Client: The site has a lone tryptophan, set among helices with both greasy and charged side chains. The target is an RNA polymerase sigma-70 region 2 domain-containing protein from Sphingomonadales, and the binder is a nanobody.

Target sequence: MSFDDVIRSHSGLLSRIALAYEADPSQREDLKQEIVLAVWRALPSFRGQSSLKTYVASIAQKRAVTHVSRRVRSPVTEELDEELPTADLQPDEAAIVADRRARLLAAMRELSVAQRETATLMLEGFSFIEIGETLGITANAAMLRCQRAKASLVEHMGAAHGR

Starting nanobody: QVQLVETGGGLVQAGGSLRLSCAASGSISRGYLIGWFRQAPGKEREFVATIMSKSGRKYYADSVKGRFTISRDNGKNMVYLQMHSLKPEDTAIYYCAAFSFASESSDDFTLYWGQGTQVTVSS

Computed backbone of the complex, before any changes:
Amino acid sequence: MSFDDVIRSHSGLLSRIALAYEADPSQREDLKQEIVLAVWRALPSFRGQSSLKTYVASIAQKRAVTHVSRRVRSPVTEELDEELPTADLQPDEAAIVADRRARLLAAMRELSVAQRETATLMLEGFSFIEIGETLGITANAAMLRCQRAKASLVEHMGAAHGR
Amino acid sequence: QVQLVETGGGLVQAGGSLRLSCAASGSISRGYLIGWFRQAPGKEREFVATIMSKSGRKYYADSVKGRFTISRDNGKNMVYLQMHSLKPEDTAIYYCAAFSFASESSDDFTLYWGQGTQVTVSS
Repeated sequence: MSFDDVIRSHSGLLSRIALAYEADPSQREDLKQEIVLAVWRALPSFRGQSSLKTYVASIAQKRAVTHVSRRVRSPVTEELDEELPTADLQPDEAAIVADRRARLLAAMRELSVAQRETATLMLEGFSFIEIGETLGITANAAMLRCQRAKASLVEHMGAAHGR
Repeated sequence: QVQLVETGGGLVQAGGSLRLSCAASGSISRGYLIGWFRQAPGKEREFVATIMSKSGRKYYADSVKGRFTISRDNGKNMVYLQMHSLKPEDTAIYYCAAFSFASESSDDFTLYWGQGTQVTVSS
């Protein structure tokens, strides 16, 4: 499997993982580059014990979690909402879809690391078995984490209704 | 449109040094010169070195760590690879690469390669 083929085949997955963990566009660009590098460096160690998809996702998630850990130690103390274009939102289909996606991403960034790892893979269409392989947990543990992650997402998305 | 041009390759004796340069001609509107890769005859292209666009953090393949140094000239959109203590195993075509992203929230990005520059290390 060539470097180019692996990256080309998984660029969407890697980009969406970065998007779930970093709201700032500038820092997200570096995170994407770090994820791609981590995948490239890990390819010689791939032994086919899992699918390439789960192997790649595991590396990307680990890098993204490390990135968030560094950000949490930052002296910037207030949680800032992701910039949402709701004040000037025009009533068309594209604008409505973009707003909902932004709210979902904001809600995902409020999750605990464990819940966010699970939620990200759920949204990518991973099965419980695949999530378990990616995170190094049982399929049953993955299912339970998925249930909790879904409940937390609903709660964070539902907060917009009461406000 | 992006074109990547590598220079600085050549023939060198084992233990010698070379400095590779990569320049982007045209505009990389949402992309980065990311680093260096190489391909030896009959082998797959492999990672050599990269430098992060914002943090400046550097990463190297284990086979070149301690012998190669990547650097960037931010003002000239240039990336360099300084190679010391060259070995016959370093013989390869060296490519620079860049990512181009369609947007900040896009799932898509494109990987660009230069034409490559030959490095030959003789015993």

How do they meet?

Consultant: The target's tryptophan, W40, lies against nanobody residues F37, L111 and W113. CDR2 covers the target's D30 and Q33, while CDR3 reaches its I7, R16 and V36. Numbering is sequential along each chain, with no antibody scheme. All structures and binding changes here are computed, and none is confirmed by measurement.

Client: The first trial mutates the nanobody with S55K, D107M and L111F. What happens?

Consultant: Predicted affinity is lower, so the start remains the working design. K55 trades a backbone hydrogen bond to target D30 for contact with Q27. M107 gives up a salt bridge to target R16 and settles against S11, L14, S15 and K32. F111 meets target W40 as leucine did. CDR2 also loses backbone bonds to target Q33, but no single mutation can be blamed.

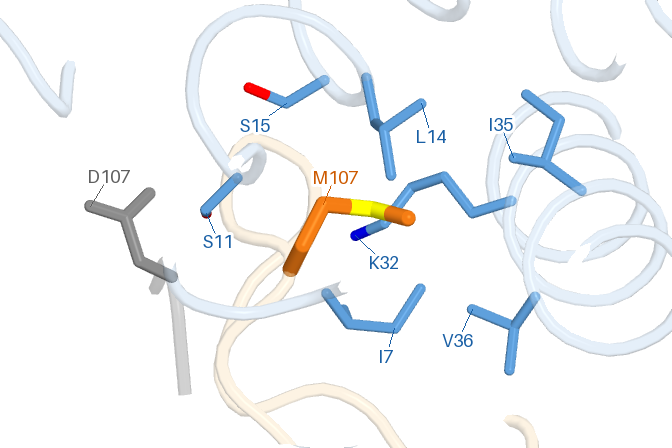
D107M near target S11, L14, S15 and K32, with the old binder laid onto the new pose, the old side chain gray, the new one orange and target residues blue. Here and below, any dashes link polar atoms that lie close in one sampled model; only those that persist from model to model count as bonds in the text.

Client: What about S53G in CDR2?

Consultant: It is predicted to be harmless, and the working design stands. Serine's backbone bonds to target D30 and Q33, and glycine keeps only the Q33 bond. The nanobody's G31 and L33 pick up contacts with that glutamine, which may compensate.

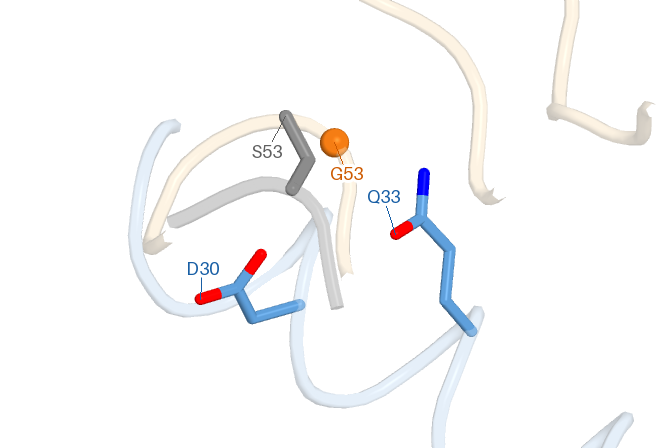
S53G beside target D30 and Q33.

Client: And F99M in CDR3?

Consultant: That is predicted to be helpful, and it enters the working design. Phenylalanine rests on target V36, whereas methionine reaches both V36 and Q33. A flexible, nonpolar chain probably follows this helix surface better than a rigid ring. The nanobody's L111 also gains contact with target I7.

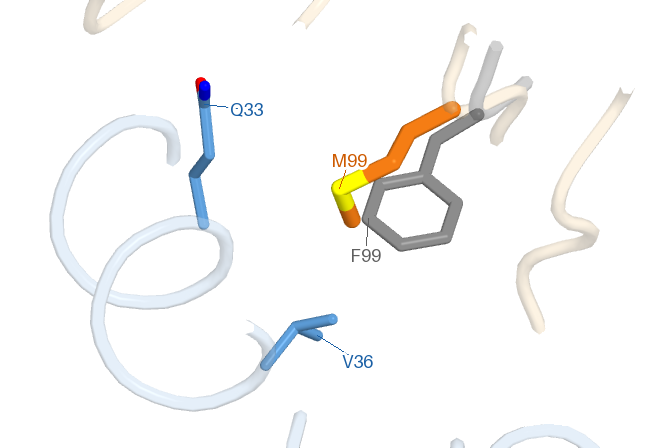
F99M with target Q33 and V36.

Client: How does F109L fare, further along CDR3?

Consultant: Predicted affinity is about the same, so phenylalanine stays. The ring spans target I7, S11 and V36, while leucine touches only I7. A smaller hydrophobic group seems sufficient here.

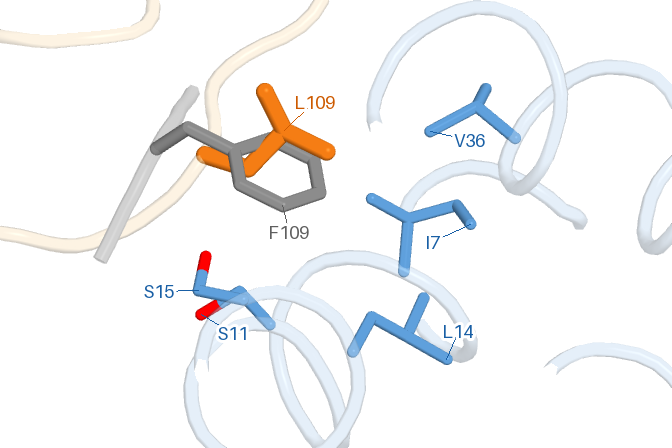
F109L among target I7, S11, L14, S15 and V36.

Client: Suppose I34F, R57E and D107S come together, one in each CDR.

Consultant: Predicted affinity is much lower, and the set is dropped. F34 loses isoleucine's contact with target Q33. E57 swaps one like-charge neighbour, target R70, for another, E34. S107 keeps a backbone bond to target S11 but loses G12 and the R16 salt bridge. The pose shifts too, so the cost cannot be divided among the three.

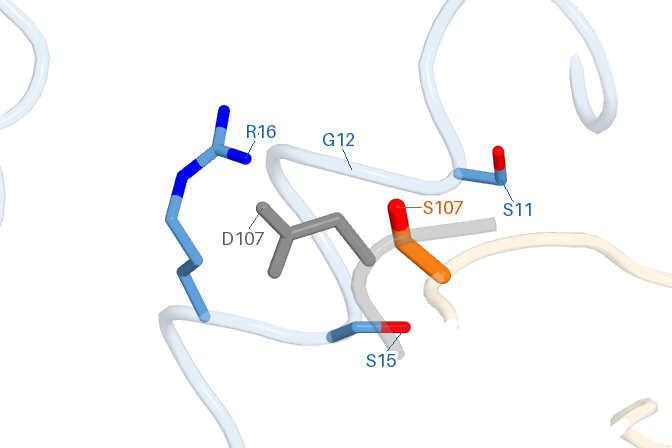
D107S near target S11, G12, S15 and R16.

Client: What do I34L, S55I and D108G do?

Consultant: Together they are predicted to be very harmful, and none is kept. L34 comes away from target Q33. I55 only grazes target D30, where serine made hydrogen bonds through both backbone and side chain. G108 loses an already faint contact with target S11 and G12, and the nanobody shifts. Both sets that replace its I34 fare badly, which casts suspicion on that change without isolating it.

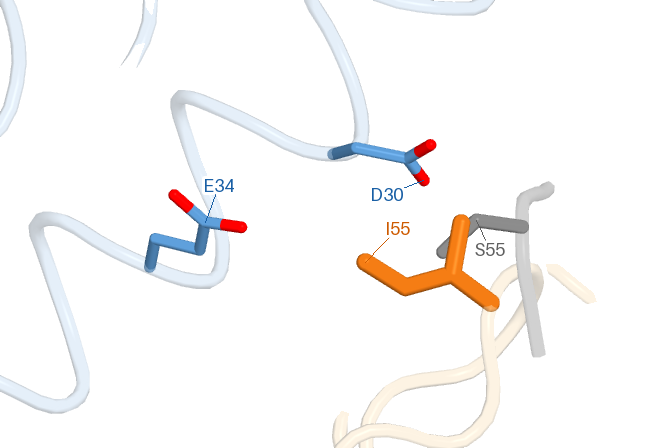
S55I beside target D30 and E34.

Client: Take S55D, S106N and F109A.

Consultant: Predicted affinity falls, leaving the working design as it is. D55 loses the bonds to target D30, plausibly because two carboxylates repel. N106 loses serine's light touch on target S15 and K32. A109 merely brushes target S11, giving up the ring's hydrophobic contact with I7 and V36. The pose moves, and any of these could contribute.

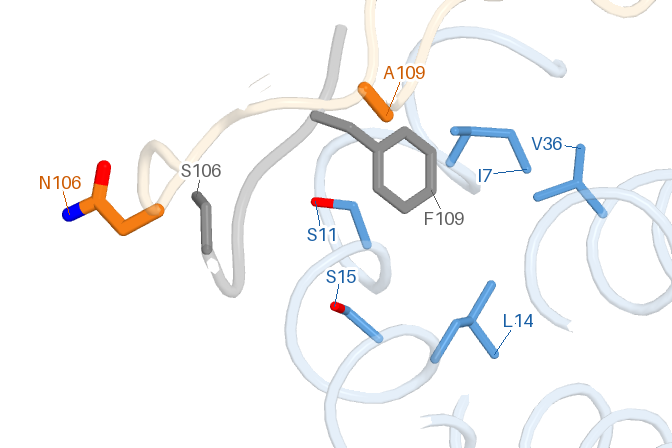
F109A and S106N with target I7, S11, L14, S15 and V36.

Client: What does Y32D do in CDR1?

Consultant: It is predicted to be harmless, though it isn't carried forward. In the working design, the tyrosine lies against target E29 and Q33 and bonds to the backbone of E29. Aspartate makes no lasting contact, but small gains elsewhere, including nanobody M99 against target K32, may offset that.

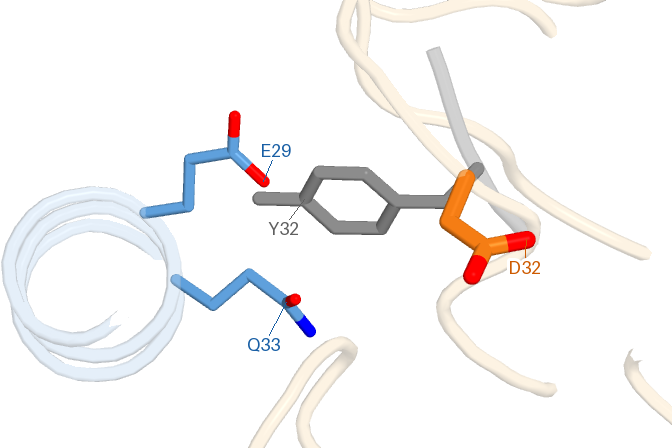
Y32D near target E29 and Q33.

Client: And the opposite charge, Y32R?

Consultant: Predicted affinity hardly moves, and tyrosine stays. Arginine only skims target E29 and forms no salt bridge. Since either charge is tolerated, the tyrosine's contacts appear dispensable.

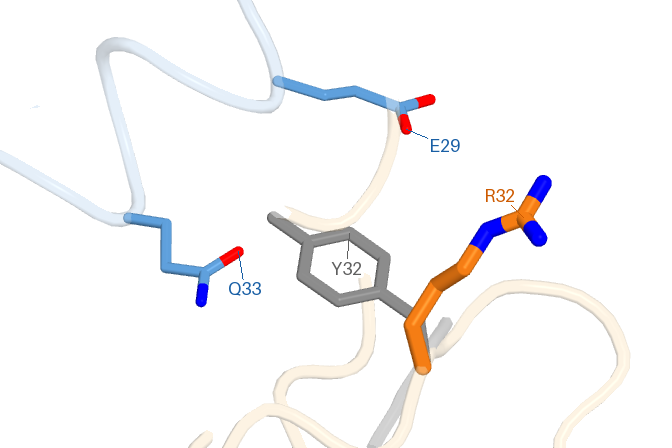
Y32R near target E29 and Q33.

Client: How about K54R in CDR2?

Consultant: The mutation is predicted to be harmless and is not adopted. Both residues lie along target S26, E29 and D30, with a salt bridge to E29 and a backbone bond to D30. One long, positive side chain seems to stand in for the other.

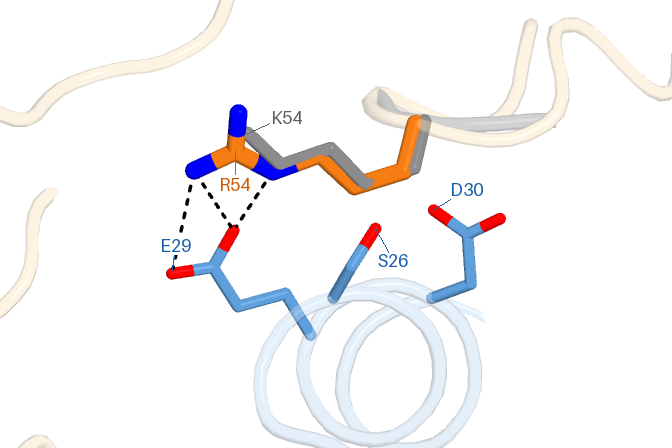
K54R against target S26, E29 and D30.

Client: What comes of D108Y in CDR3?

Consultant: Predicted affinity is essentially unchanged, as is the working design. Aspartate hardly reaches target S11 and G12, while tyrosine rests on S11. The neighbouring D107 loses its salt bridge to target R16, so that bridge may be expendable or offset by the new contact.

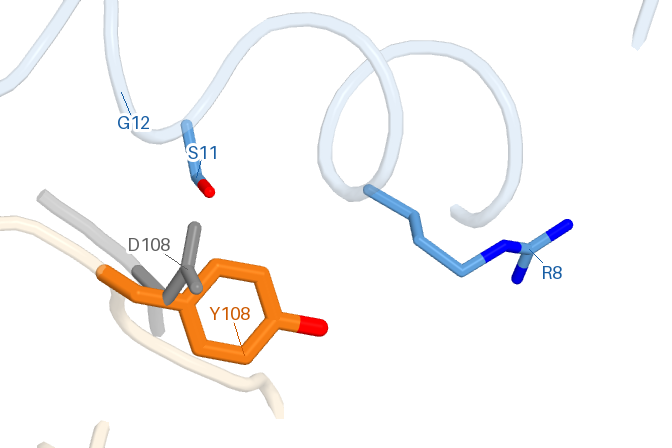
D108Y near target R8, S11 and G12.

Client: Consider Y32R with R57S and L111H.

Consultant: The combination is predicted to be harmful and is set aside. R32 just grazes target Q33, and S57 leaves the like charge of target R70 without finding a partner. H111 keeps leucine's contact with target I7 and adds D4. Y32R alone was tolerated, which points toward the other two. A polar ring may suit this greasy patch poorly, but the trial doesn't isolate it.

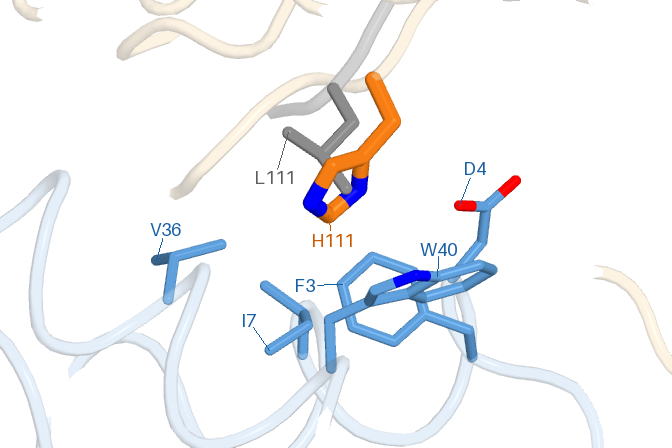
L111H among target F3, D4, I7, V36 and W40.

Client: And R57I by itself?

Consultant: Predicted affinity is level, so arginine remains. Isoleucine removes the positive charge near target R70 but makes no stable contact, and nanobody Y59 loses a hydrogen bond to target E34. Relieving that apparent repulsion brings no net gain.

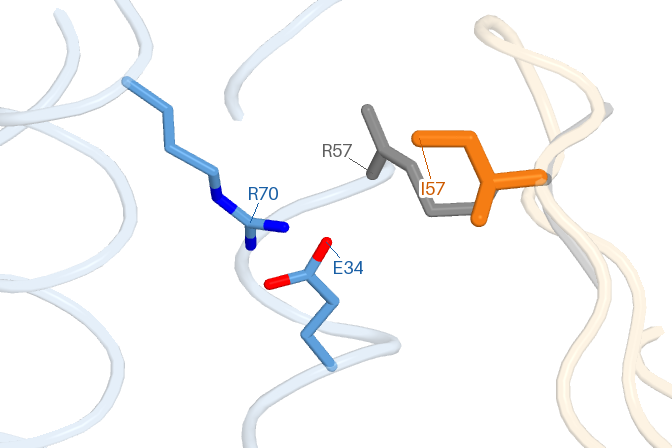
R57I with target E34 and R70.

Client: What about L33M, K54Y and S106G, spread across the CDRs?

Consultant: Predicted affinity is higher, and all three join F99M in the working design. M33 reaches target Q33, which leucine did not reliably touch. Y54 forfeits the salt bridge to target E29 but still covers S26, E29 and D30 and keeps the backbone bond to D30. G106 replaces a faint contact with a backbone bond to target S11, perhaps because glycine lets the loop bend closer.

The pose shifts, and nanobody G31 and S53 gain hydrogen bonds to target Q33, while Y32 loses its hold on target E29 and I34 its contact with Q33. The credit belongs to the set.

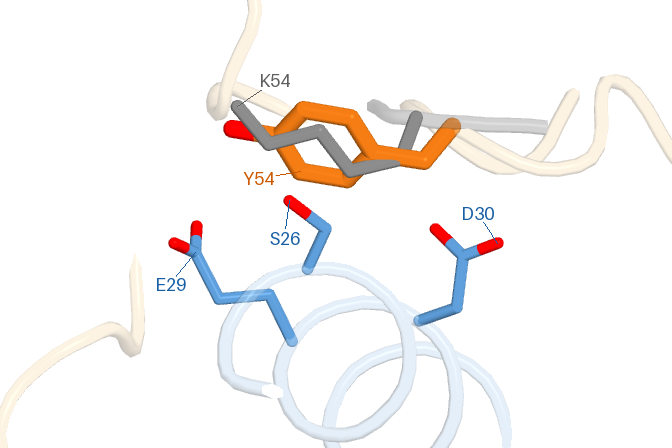
K54Y against target S26, E29 and D30.

Client: How does S55Q fare?

Consultant: It is predicted to be harmless, and serine is retained. Glutamine loses the side-chain bond to target D30 but keeps the backbone bond and lies against Q27 and D30. The lysine, isoleucine and aspartate variants all lost that backbone bond, suggesting it matters more, although each came with other mutations.

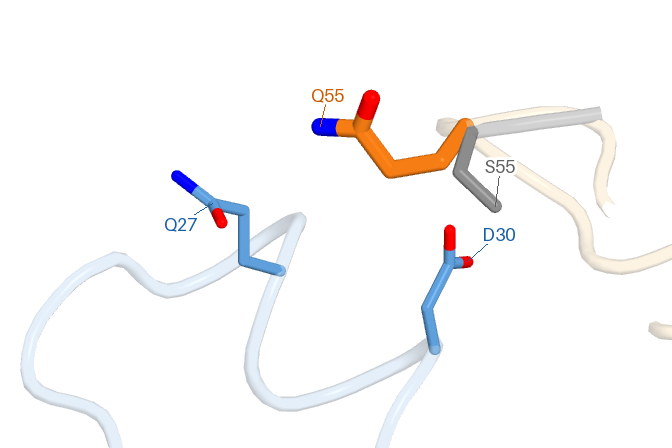
S55Q beside target Q27 and D30.

Client: And G31L in CDR1?

Consultant: That is predicted to be harmful, so glycine stays. Its backbone bond to target Q33 disappears, and leucine finds no steady partner. The pose shifts, costing nanobody S53 its side-chain bond to Q33 and Y54 its packing on target E29 and D30. The loop probably needs glycine's small size or backbone freedom to sit this way.

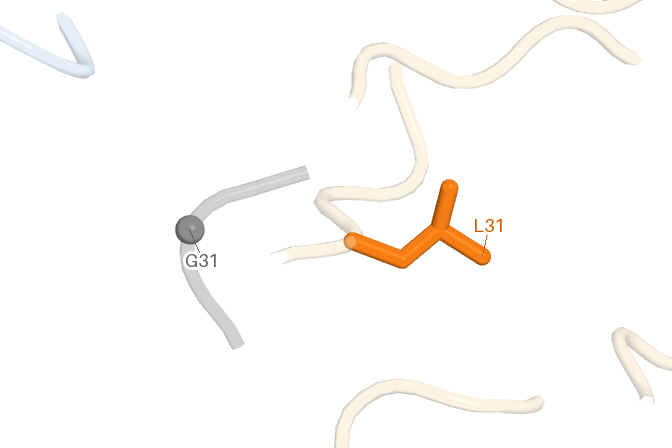
G31L, with the old binder laid onto the new pose and no target residue close enough to be drawn.

Client: Which design comes out best overall?

Consultant: The one carrying L33M, K54Y, F99M and S106G. Its predicted affinity is much higher than the start's, and its interface is modelled with confidence.

Final nanobody: QVQLVETGGGLVQAGGSLRLSCAASGSISRGYMIGWFRQAPGKEREFVATIMSYSGRKYYADSVKGRFTISRDNGKNMVYLQMHSLKPEDTAIYYCAAMSFASESGDDFTLYWGQGTQVTVSS

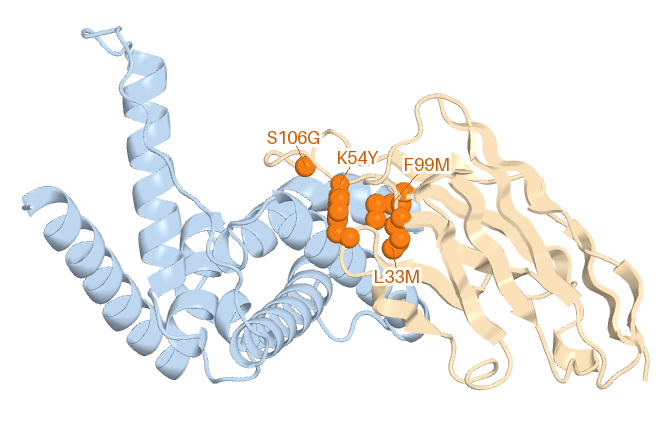
The whole final complex, with the target pale blue, the binder pale orange and side chains that differ from the start as orange spheres.

Client: So what does this target want from a binder?

Consultant: The predictions favor close contact around target Q33, with methionines at nanobody positions 33 and 99, hydrogen bonds from S53, and glycine at 31. The strongest single-mutation evidence is for M99 and G31. Beside target D30, they favor backbone bonds from positions 53 to 55, with a large side chain at 54, which need not be charged, and a neutral polar one at 55.

The target's F3, I7, L37 and W40 are covered by hydrophobic nanobody residues F37, F47, F109, L111 and W113, and leucine also serves at 109. In CDR3, F101 packs across target L14 and V36, G106 bonds to S11, and E104 pairs with R28 and R101, though F101 and E104 are never varied. Nanobody positions 32, 57 and 108 tolerate the single mutations tried.

The predictions argue against leucine at nanobody position 31. More tentatively, since these appear only in combinations, they disfavor replacing I34, shrinking 109 to alanine, putting histidine at 111, or placing acidic residues next to the target's D30 and E34.